# Tuning a minibinder against a Gemmatimonadota DNA methyltransferase

The binder covered a patch of the target made from one helical face and the loops and strand segments beside it, where hydrophobic side chains lay among charged groups and exposed backbone. The target was a methylated-DNA--protein-cysteine methyltransferase from Gemmatimonadota, possibly a single domain of it. All structures and binding outcomes here came from a prediction model's assessment of the interface, and none was measured.

Target sequence: MPGPAPDAPAAVEWTTYVSPVGRLRIVECEAGPLLVAFEPVDERLAWRVRVRGALPEVRAARGRCVRTVSWLDAYFAGPPLPRRWPWPDWLRDWWDVTPAQLAVWRTLRGVPVGATVSYEEIARTTGLVARQVGRCMATNRLAILLPCHRVVGKDGRLVGYAGGLPAKRWLLAHELRAAGVRLS

Starting binder, 71 residues: MKIKLEISKEEFIDFLKFLDKFEKYKKKNPDSDKVKKNQKNINVLIQIVEAAKGLSEKQFKKKYEEFKKKQ

Here is the predicted structure of the unmutated complex.
């Protein structure tokens, strides 16, 4: 059984990050990123950030969000791209993450730059059904860091993306170039 | 601001050459797992190239057929 949720995060900062794929809302605490999401932020993501009382009890202030911003700067300036973000297990305790979400997100961490995976492949790997996998993609709180943009239909169709299909295509093209795959 | 995704004329032509090679390989090896896996990745790339050139799926297919006739 997992232990109780840790105390509320301290020194919570937020900022807006302007990127080639749109505006991103970033929320960061001393332990790391709490949110990376396309603006306007989906109500489901905003609500879940507040469910455990973390943000109402620890005021988020406009700040630099240095670690997340630095990673994104390196990502968009690449190649080379920064190494995969380390995901601490404690995030499951703060975000009210289901076992299904955690399994899907752990699988996503394993999909390298330059590769894609299908919803069906994830369902098979996790023992979930495809609809559960789709719902887990829709609730990704750490866009780009957790690479749901690398998930496609089994025939390669770009089904959807929280930031829109133009953003999804841009991210995939950027990563393919970084992996040494020529688009030509 | 609008998301910009661009490729050069040379990159576009090189992609069409690559696609032609893949289609020839697929014709000779239609049931291989390698073809099935790569077909997914190729379809992703086509969608990226279509967007970068401002082409519909139909327009891309037409340009690809014209390219093949010139080979």
């Amino acid at each position: 059984m997992p232990g109780p949720a840790p105390d509320a995060p301290a020194a919570v900062e937020w900022t807006t990050y302007v990127s080639p794929v749109g505006r991103l809302r970033i929320v960061e605490c001393e332990a790391g990123p709490l949110l990376v999401a396309f603006e306007p932020v989906d109500e489901r993501l905003a609500w879940r950030v507040r469910v455990r009382g973390a943000l109402p009890e620890v005021r988020a202030a406009r700040g630099r969000c240095v670690r997340t911003v630095s990673w994104l700067d390196a990502y968009f300036a690449g190649p080379p791209l920064p190494r995969r973000w380390p995901w601490p297990d404690w995030l499951r305790d703060w975000w009210d993450v289901t076992p299904a979400q955690l399994a899907v997100w752990r699988t996503l961490r394993g999909v390298p730059v330059g590769a894609t995976v299908s919803y069906e492949e994830i369902a098979r790997t996790t023992g979930l059904v495809a609809r559960q996998v789709g719902r887990c993609m829709a609730t990704n709180r750490l866009a780009i860091l957790l690479p749901c943009h690398r998930v496609v239909g089994k025939d390669g169709r770009l089904v959807g993306y929280a930031g829109g299909l133009p953003a999804k295509r841009w991210l995939l093209a950027h990563e393919l170039r970084a992996a040494g795959v020529r688009l030509s | 601001m609008k998301i910009k995704l661009e490729i050069s004329k040379e990159e576009f032509i090189d992609f069409l050459k690559f696609l032609d090679k893949f289609e020839k390989y697929k014709k000779k090896n239609p049931d291989s797992d390698k073809v099935k896996k790569n077909q997914k990745n190729i379809n992703v790339l086509i969608q990226i190239v279509e967007a970068a050139k401002g082409l519909s799926e139909k327009q891309f297919k037409k340009k690809y057929e014209e390219f093949k006739k010139k080979q």

The binder's N-terminal loop ran past the target's Pro166, Arg169 and Trp170. Its first helix reached the target's C-terminal end, and its second stretched from Thr116 and the Val152–Leu158 loop across to Leu172 and Leu176. Each candidate was made from the reference, meaning the best design so far, and compared with it. All mutations were in the binder.

## Candidate 1: K4H

K4H ranked about level with the starting design, which remained the reference. In the binder's N-terminal loop, Lys4 made a backbone hydrogen bond to the target's Trp170, and His4 kept it. A bond made by the main chain can often survive a change of side chain.

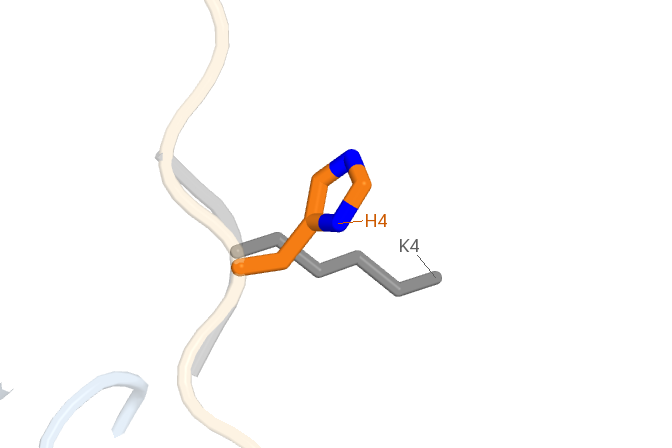
K4H, with no target residue near enough to draw; close-ups show the old side chain in gray, the new in orange and target residues in blue. Here and below, any dashes link polar atoms that lie close in one sampled model; the text follows the consensus of the predictions, so the two can differ.

## Candidate 2: K40R

K40R was predicted to boost binding and became the reference. Lys40, on the second helix, hydrogen-bonded to the target's Thr116, including its backbone, and lay against Val152 and Lys154. Arg40 kept all of this, reached Val117 and Gly156, and formed a salt bridge with Glu121. Its broad guanidinium group probably served several partners at once, outweighing a lost hydrogen bond between the binder's Gln47 and the target's Leu158 backbone.

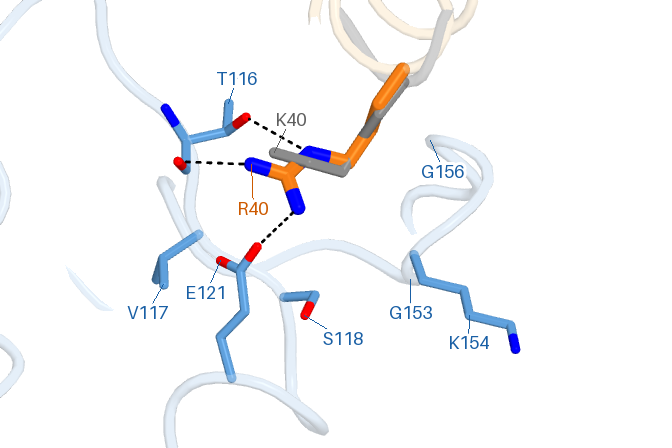
K40R among the target's Thr116, Val117, Glu121, Lys154 and Gly156.

## Candidate 3: D14E

D14E made no appreciable difference to predicted binding and was not kept. Asp14, on the first helix, rested against the target's Ser184, whereas the longer Glu14 found no lasting partner. That peripheral contact apparently mattered little.

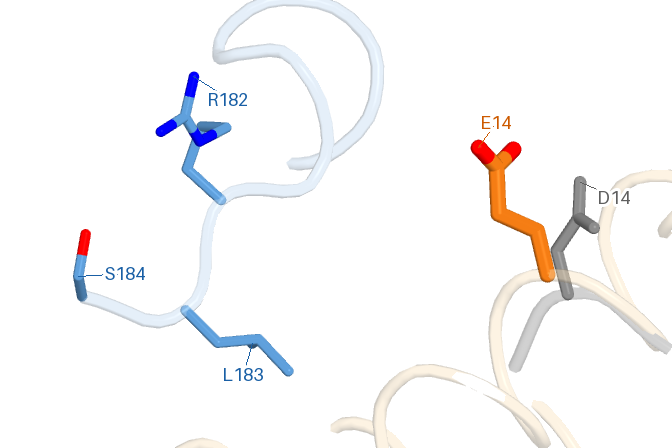
D14E near the target's Arg182, Leu183 and Ser184.

## Candidate 4: K4W

With K4W the binder was less likely to bind, by the model, so Lys4 stayed. Trp4 made the same backbone hydrogen bond to the target's Trp170 as lysine and histidine had, and the large ring added no contact. The contacts did not explain the drop.

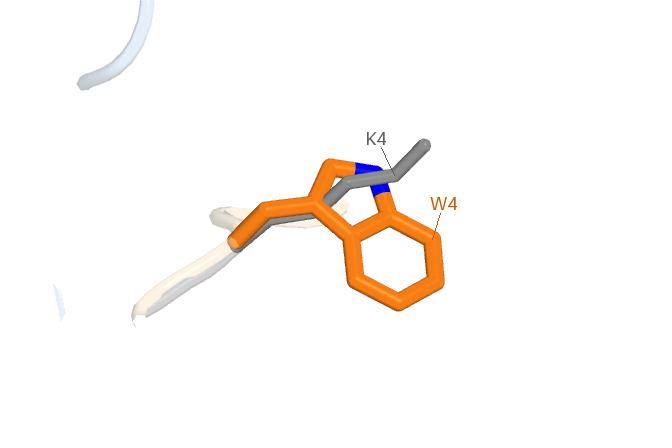
K4W, with no target residue close enough to be shown.

## Candidate 5: M1Q and A51M

Together, M1Q and A51M had a strongly negative predicted effect and were discarded. Met1 had lain against the target's Pro20 and Gly22, while the polar Gln1 only grazed Val18, Gly22 and Arg23. On the second helix, Met51 met the target's Arg169 as Ala51 had, and the binder's Leu5 gained a contact with Ala173. Looser packing at the terminus or extra bulk at position 51 could have been responsible, but neither mutation was tried alone.

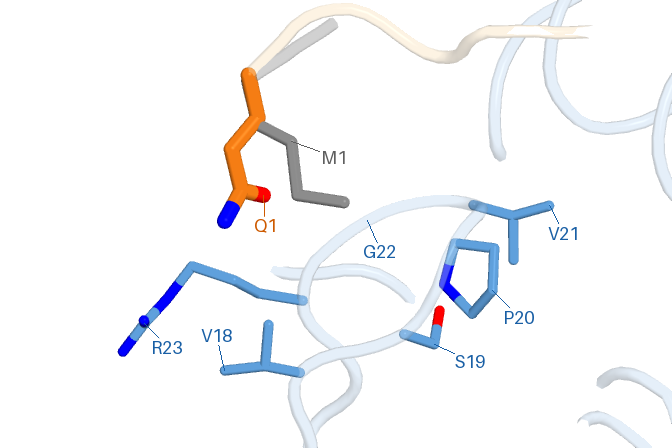
M1Q beside the target's Val18, Pro20, Gly22 and Arg23.

## Candidate 6: D14L

D14L left the ranking essentially unchanged, and Asp14 was retained. Leucine traded the contact with the target's Ser184 for a faint touch on Leu183. With acidic and hydrophobic residues faring alike, this position seemed to contribute little.

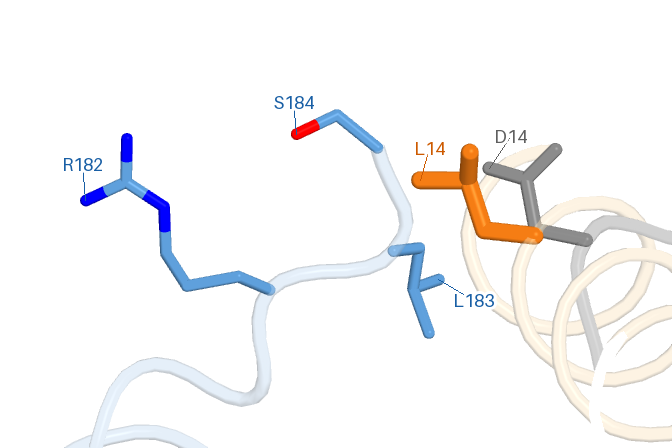
D14L alongside the target's Arg182, Leu183 and Ser184.

## Candidate 7: V44I

V44I was about as likely to bind as the reference, by the model, and was not adopted. Val44, on the second helix, sat against the target's Val152, Gly156 and Leu158. Ile44 kept the first two and touched Thr116 in place of Leu158, while the binder's Asn41 lost its hydrogen bond to Thr116. The extra carbon appeared to rearrange the packing without improving it.

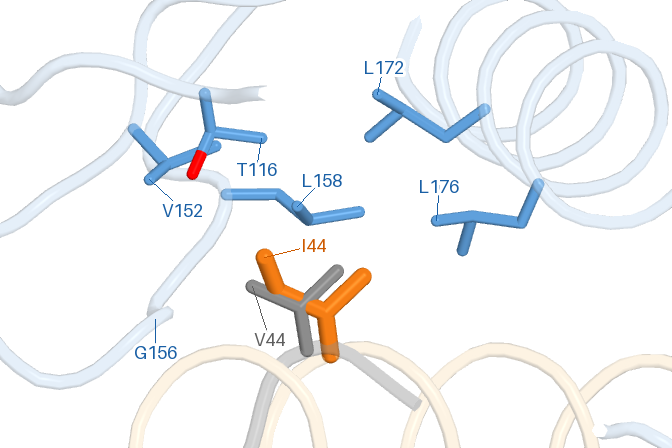
V44I facing the target's Thr116, Val152, Gly156 and Leu158.

## Candidate 8: F18Y and N38M

The pair F18Y and N38M ranked higher, and both were carried forward. Phe18, on the first helix, had no persistent target contact, but Tyr18 settled against the target's Leu183. Position 38, on the second helix, stayed out of steady contact as either residue, and the binder's Arg40 lost its touch on Gly156. The new ring-on-leucine packing was a plausible cause, although an indirect effect of Met38 could not be excluded.

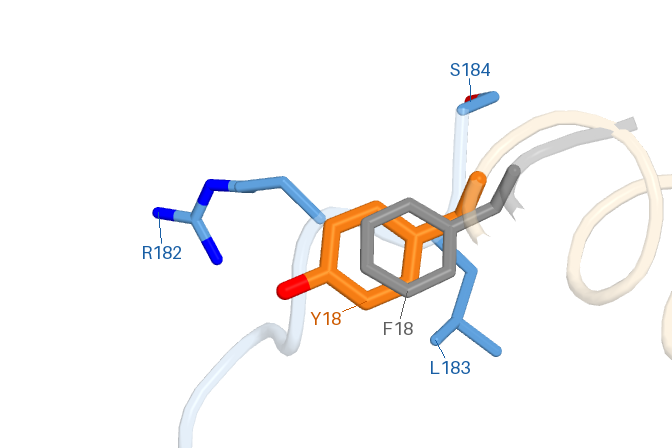
F18Y next to the target's Arg182, Leu183 and Ser184.

## Candidate 9: I3Y

I3Y was predicted to diminish binding sharply and was rejected. Ile3, in the N-terminal loop, nestled among the target's Val21, Pro166, Ala167 and Trp170. Tyr3 kept Val21 and Pro166 and reached Pro20, but lost Ala167 and Trp170. The neighboring Lys4 also lost its backbone bond to Trp170. The long, flat ring probably fitted this hydrophobic pocket poorly and displaced the loop.

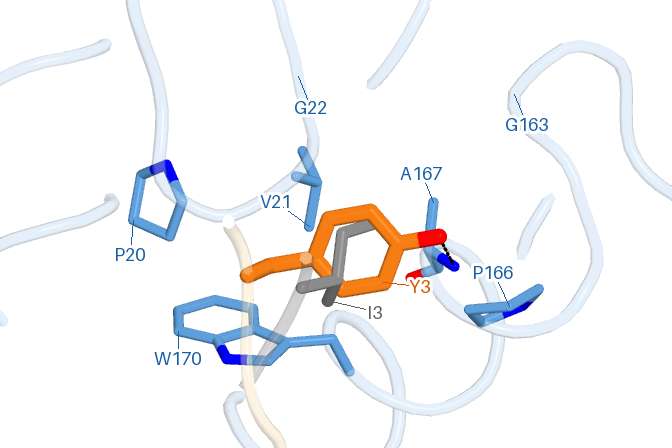
I3Y at the target's Pro20, Val21, Pro166, Ala167 and Trp170.

## Candidate 10: F15Y

The predicted effect of F15Y was positive, making it the new reference. Phe15, on the first helix, only brushed the target's Leu183 by this stage, whereas Tyr15 packed against Leu176 and Val181. The binder's Tyr18 and Leu45 also gained Val181, and its Glu11 met Arg177, though Val44 lost Leu158 and Leu45 lost Leu176. Adding one hydroxyl seemed to reseat the helices around Val181, with no hydrogen bond from Tyr15 to the target in evidence.

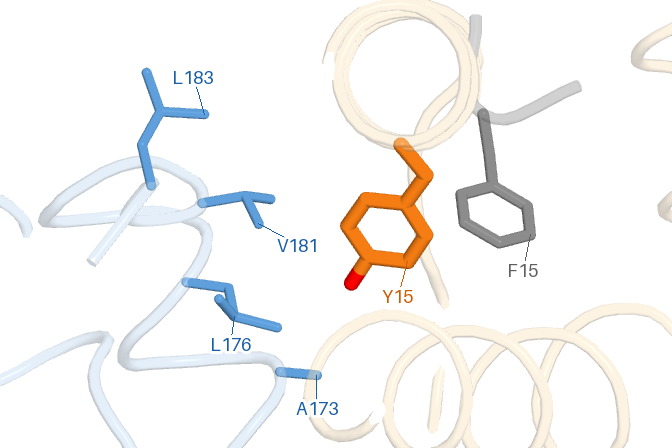
F15Y with the target's Ala173, Leu176, Val181 and Leu183.

## Candidate 11: N41Q and V44Y

Combining N41Q with V44Y ranked lower, and neither was kept. On the second helix, Gln41 gave up Asn41's hydrogen bond to the target's Thr116 and leaned on Leu176. Tyr44 left Gly156 for Thr116, Leu172 and Leu176. The binder's Ile48 gained Arg169, but the recently acquired contacts of Glu11 with Arg177, Tyr15 with Leu176 and Leu45 with Val181 disappeared. The two larger residues may have crowded Tyr15 away from Leu176; their separate effects were unresolved.

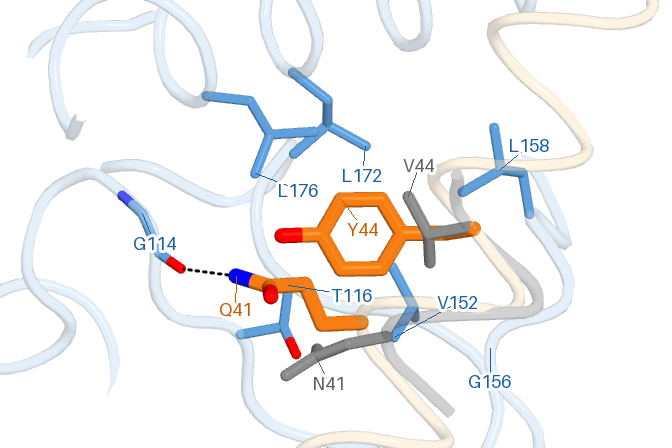
V44Y and N41Q near the target's Thr116, Gly156, Leu172 and Leu176.

## Candidate 12: R40I

R40I made binding less likely, by the model, so arginine stayed. Of Arg40's target partners, Ile40 retained only Lys154, losing the Thr116 hydrogen bonds and the Glu121 salt bridge. The binder's Val44 regained Leu158, while Leu45 lost Val181. A short hydrocarbon side chain presumably suited this polar site poorly.

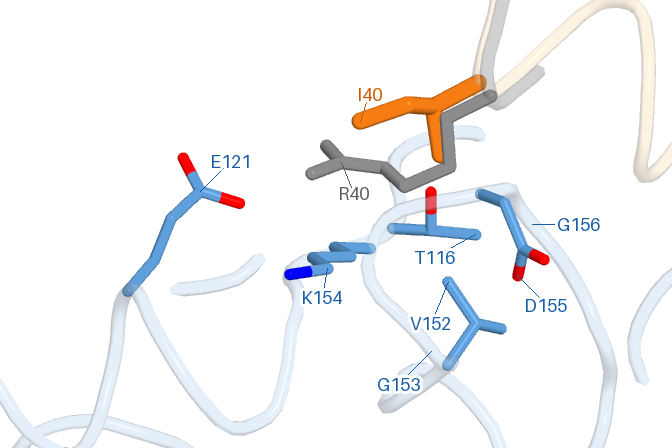
R40I by the target's Thr116, Glu121, Val152 and Lys154.

## Candidate 13: K37R

K37R had a neutral predicted effect and was set aside. Lys37, on the second helix, skimmed the target's Glu121, while Arg37 hydrogen-bonded to the backbone of Ser184. A new bond to a chain end, which is often mobile, may have been worth little.

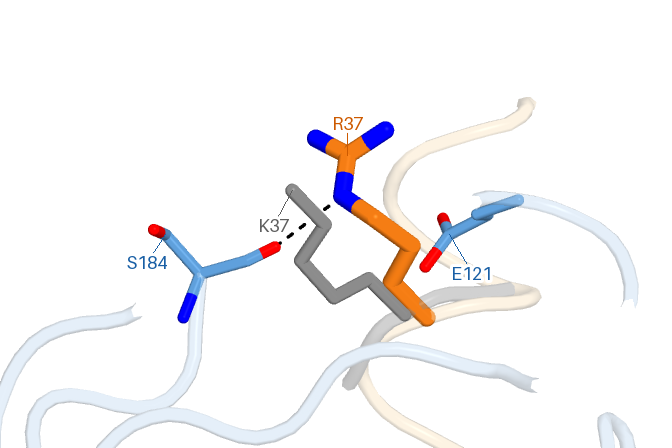
K37R with the target's Glu121 and Ser184.

## Candidate 14: K21A and N41F

K21A with N41F was predicted to diminish binding, leaving the reference in place. Position 21, on the first helix, had no stable target contact before or after. Phe41, like Gln41, exchanged the hydrogen bond to the target's Thr116 for packing on Leu176. The binder's Leu45 again lost Val181, and Val44 regained Leu158. Bulk at position 41 was a reasonable suspect, though it was never tested alone.

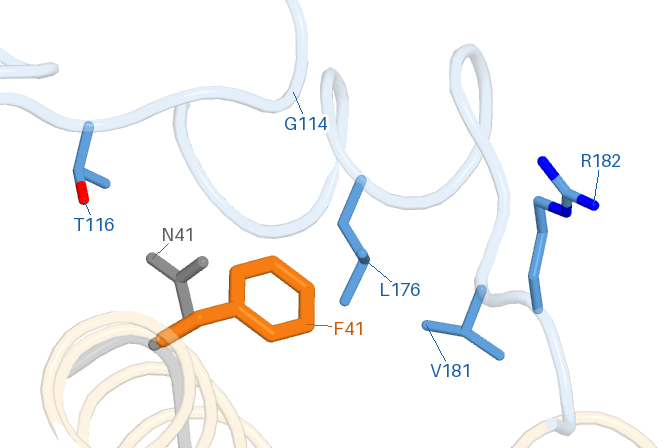
N41F amid the target's Thr116, Leu176 and Val181.

## Candidate 15: L5M

L5M ranked below the reference and was dropped. In the N-terminal loop, Met5 lay against the target's Arg169 and Trp170 just as Leu5 had. Farther off, the binder's Leu45 lost Val181 and Val44 picked up Leu158. The local contacts offered no explanation, though flexible methionine may have held the loop less firmly than branched leucine.

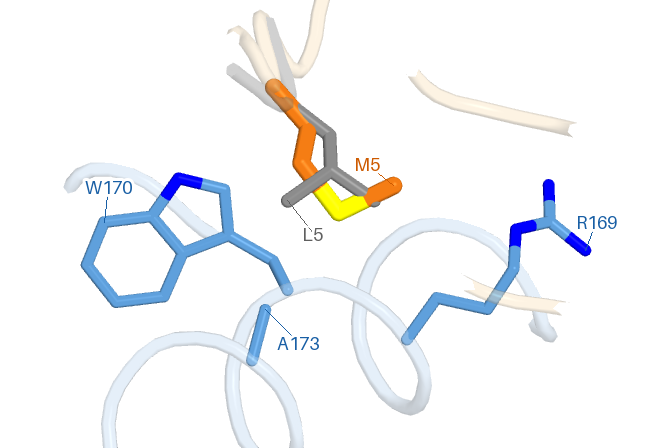
L5M against the target's Arg169, Trp170 and Ala173.

## Candidate 16: M1W and R40E

M1W with R40E ranked about the same as the reference and did not replace it. Met1 had only light contact with the target's Val18, Ser19 and Gly22, while Trp1 packed against Val18, Gly22 and Arg23. Glu40 lost arginine's network, touched Asp155 and brought a like charge close to Glu121.

Elsewhere, the binder's Asn41 lost its bond to Thr116, but Lys37 bonded to that residue's backbone and Gln47 to the backbone of Leu158. These gains and the tryptophan may have offset a cost at position 40. Either way, the salt bridge was dispensable in this combination.

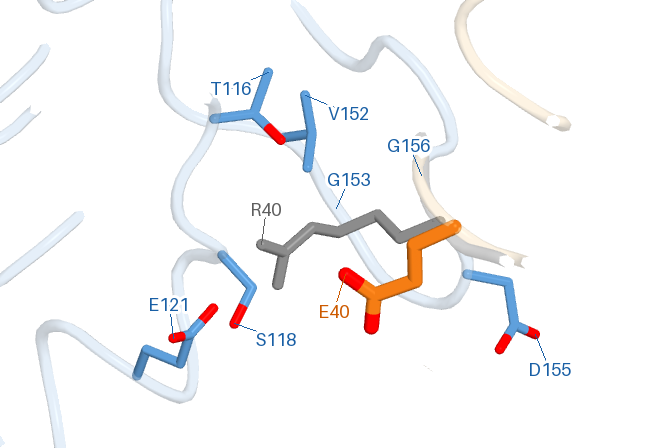
R40E near the target's Thr116, Glu121 and Asp155.

## The resulting design

The best design came from candidate 10 and carried F15Y, F18Y, N38M and K40R. It ranked far higher than the start, with a confidently predicted interface.

Final binder: MKIKLEISKEEFIDYLKYLDKFEKYKKKNPDSDKVKKMQRNINVLIQIVEAAKGLSEKQFKKKYEEFKKKQ

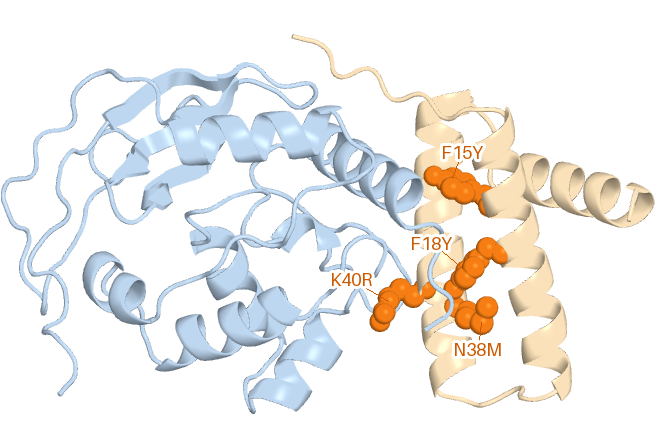
The final complex, with the target in pale blue, the binder in pale orange and the mutated side chains as orange spheres.

## What this target wants from a binder

In the binder's N-terminal loop, the predictions favored branched aliphatic residues: Ile3 in the target's Val21, Pro166, Ala167 and Trp170 pocket, and Leu5 against Arg169 and Trp170. Backbone bonds from Lys4 to Trp170 and Glu6 to Arg177 accompanied them.

On the first helix, they favored Tyr15 over the target's Leu176 and Val181, and Tyr18, introduced together with Met38, over Val181 and Leu183. The binder's Glu11 added a salt bridge to Arg177.

On the second helix, they favored a long basic side chain at position 40, with arginine linking the target's Thr116 and Glu121. Compact residues served at 41 and 44. Asn43 and Gln47 bonded to the target's backbone at Asp155 and Gly156, while Leu45, Ile48 and Ala51 covered Val181, Leu172 with Ala173, and Arg169, respectively.

The changes to avoid, by the model, were tyrosine at binder position 3, tryptophan at 4, methionine at 5 and isoleucine at 40. M1Q with A51M, and larger residues at 41 or tyrosine at 44, also fared poorly, though only as parts of pairs. The substitutions tried at 14 and 37 offered no predicted gain.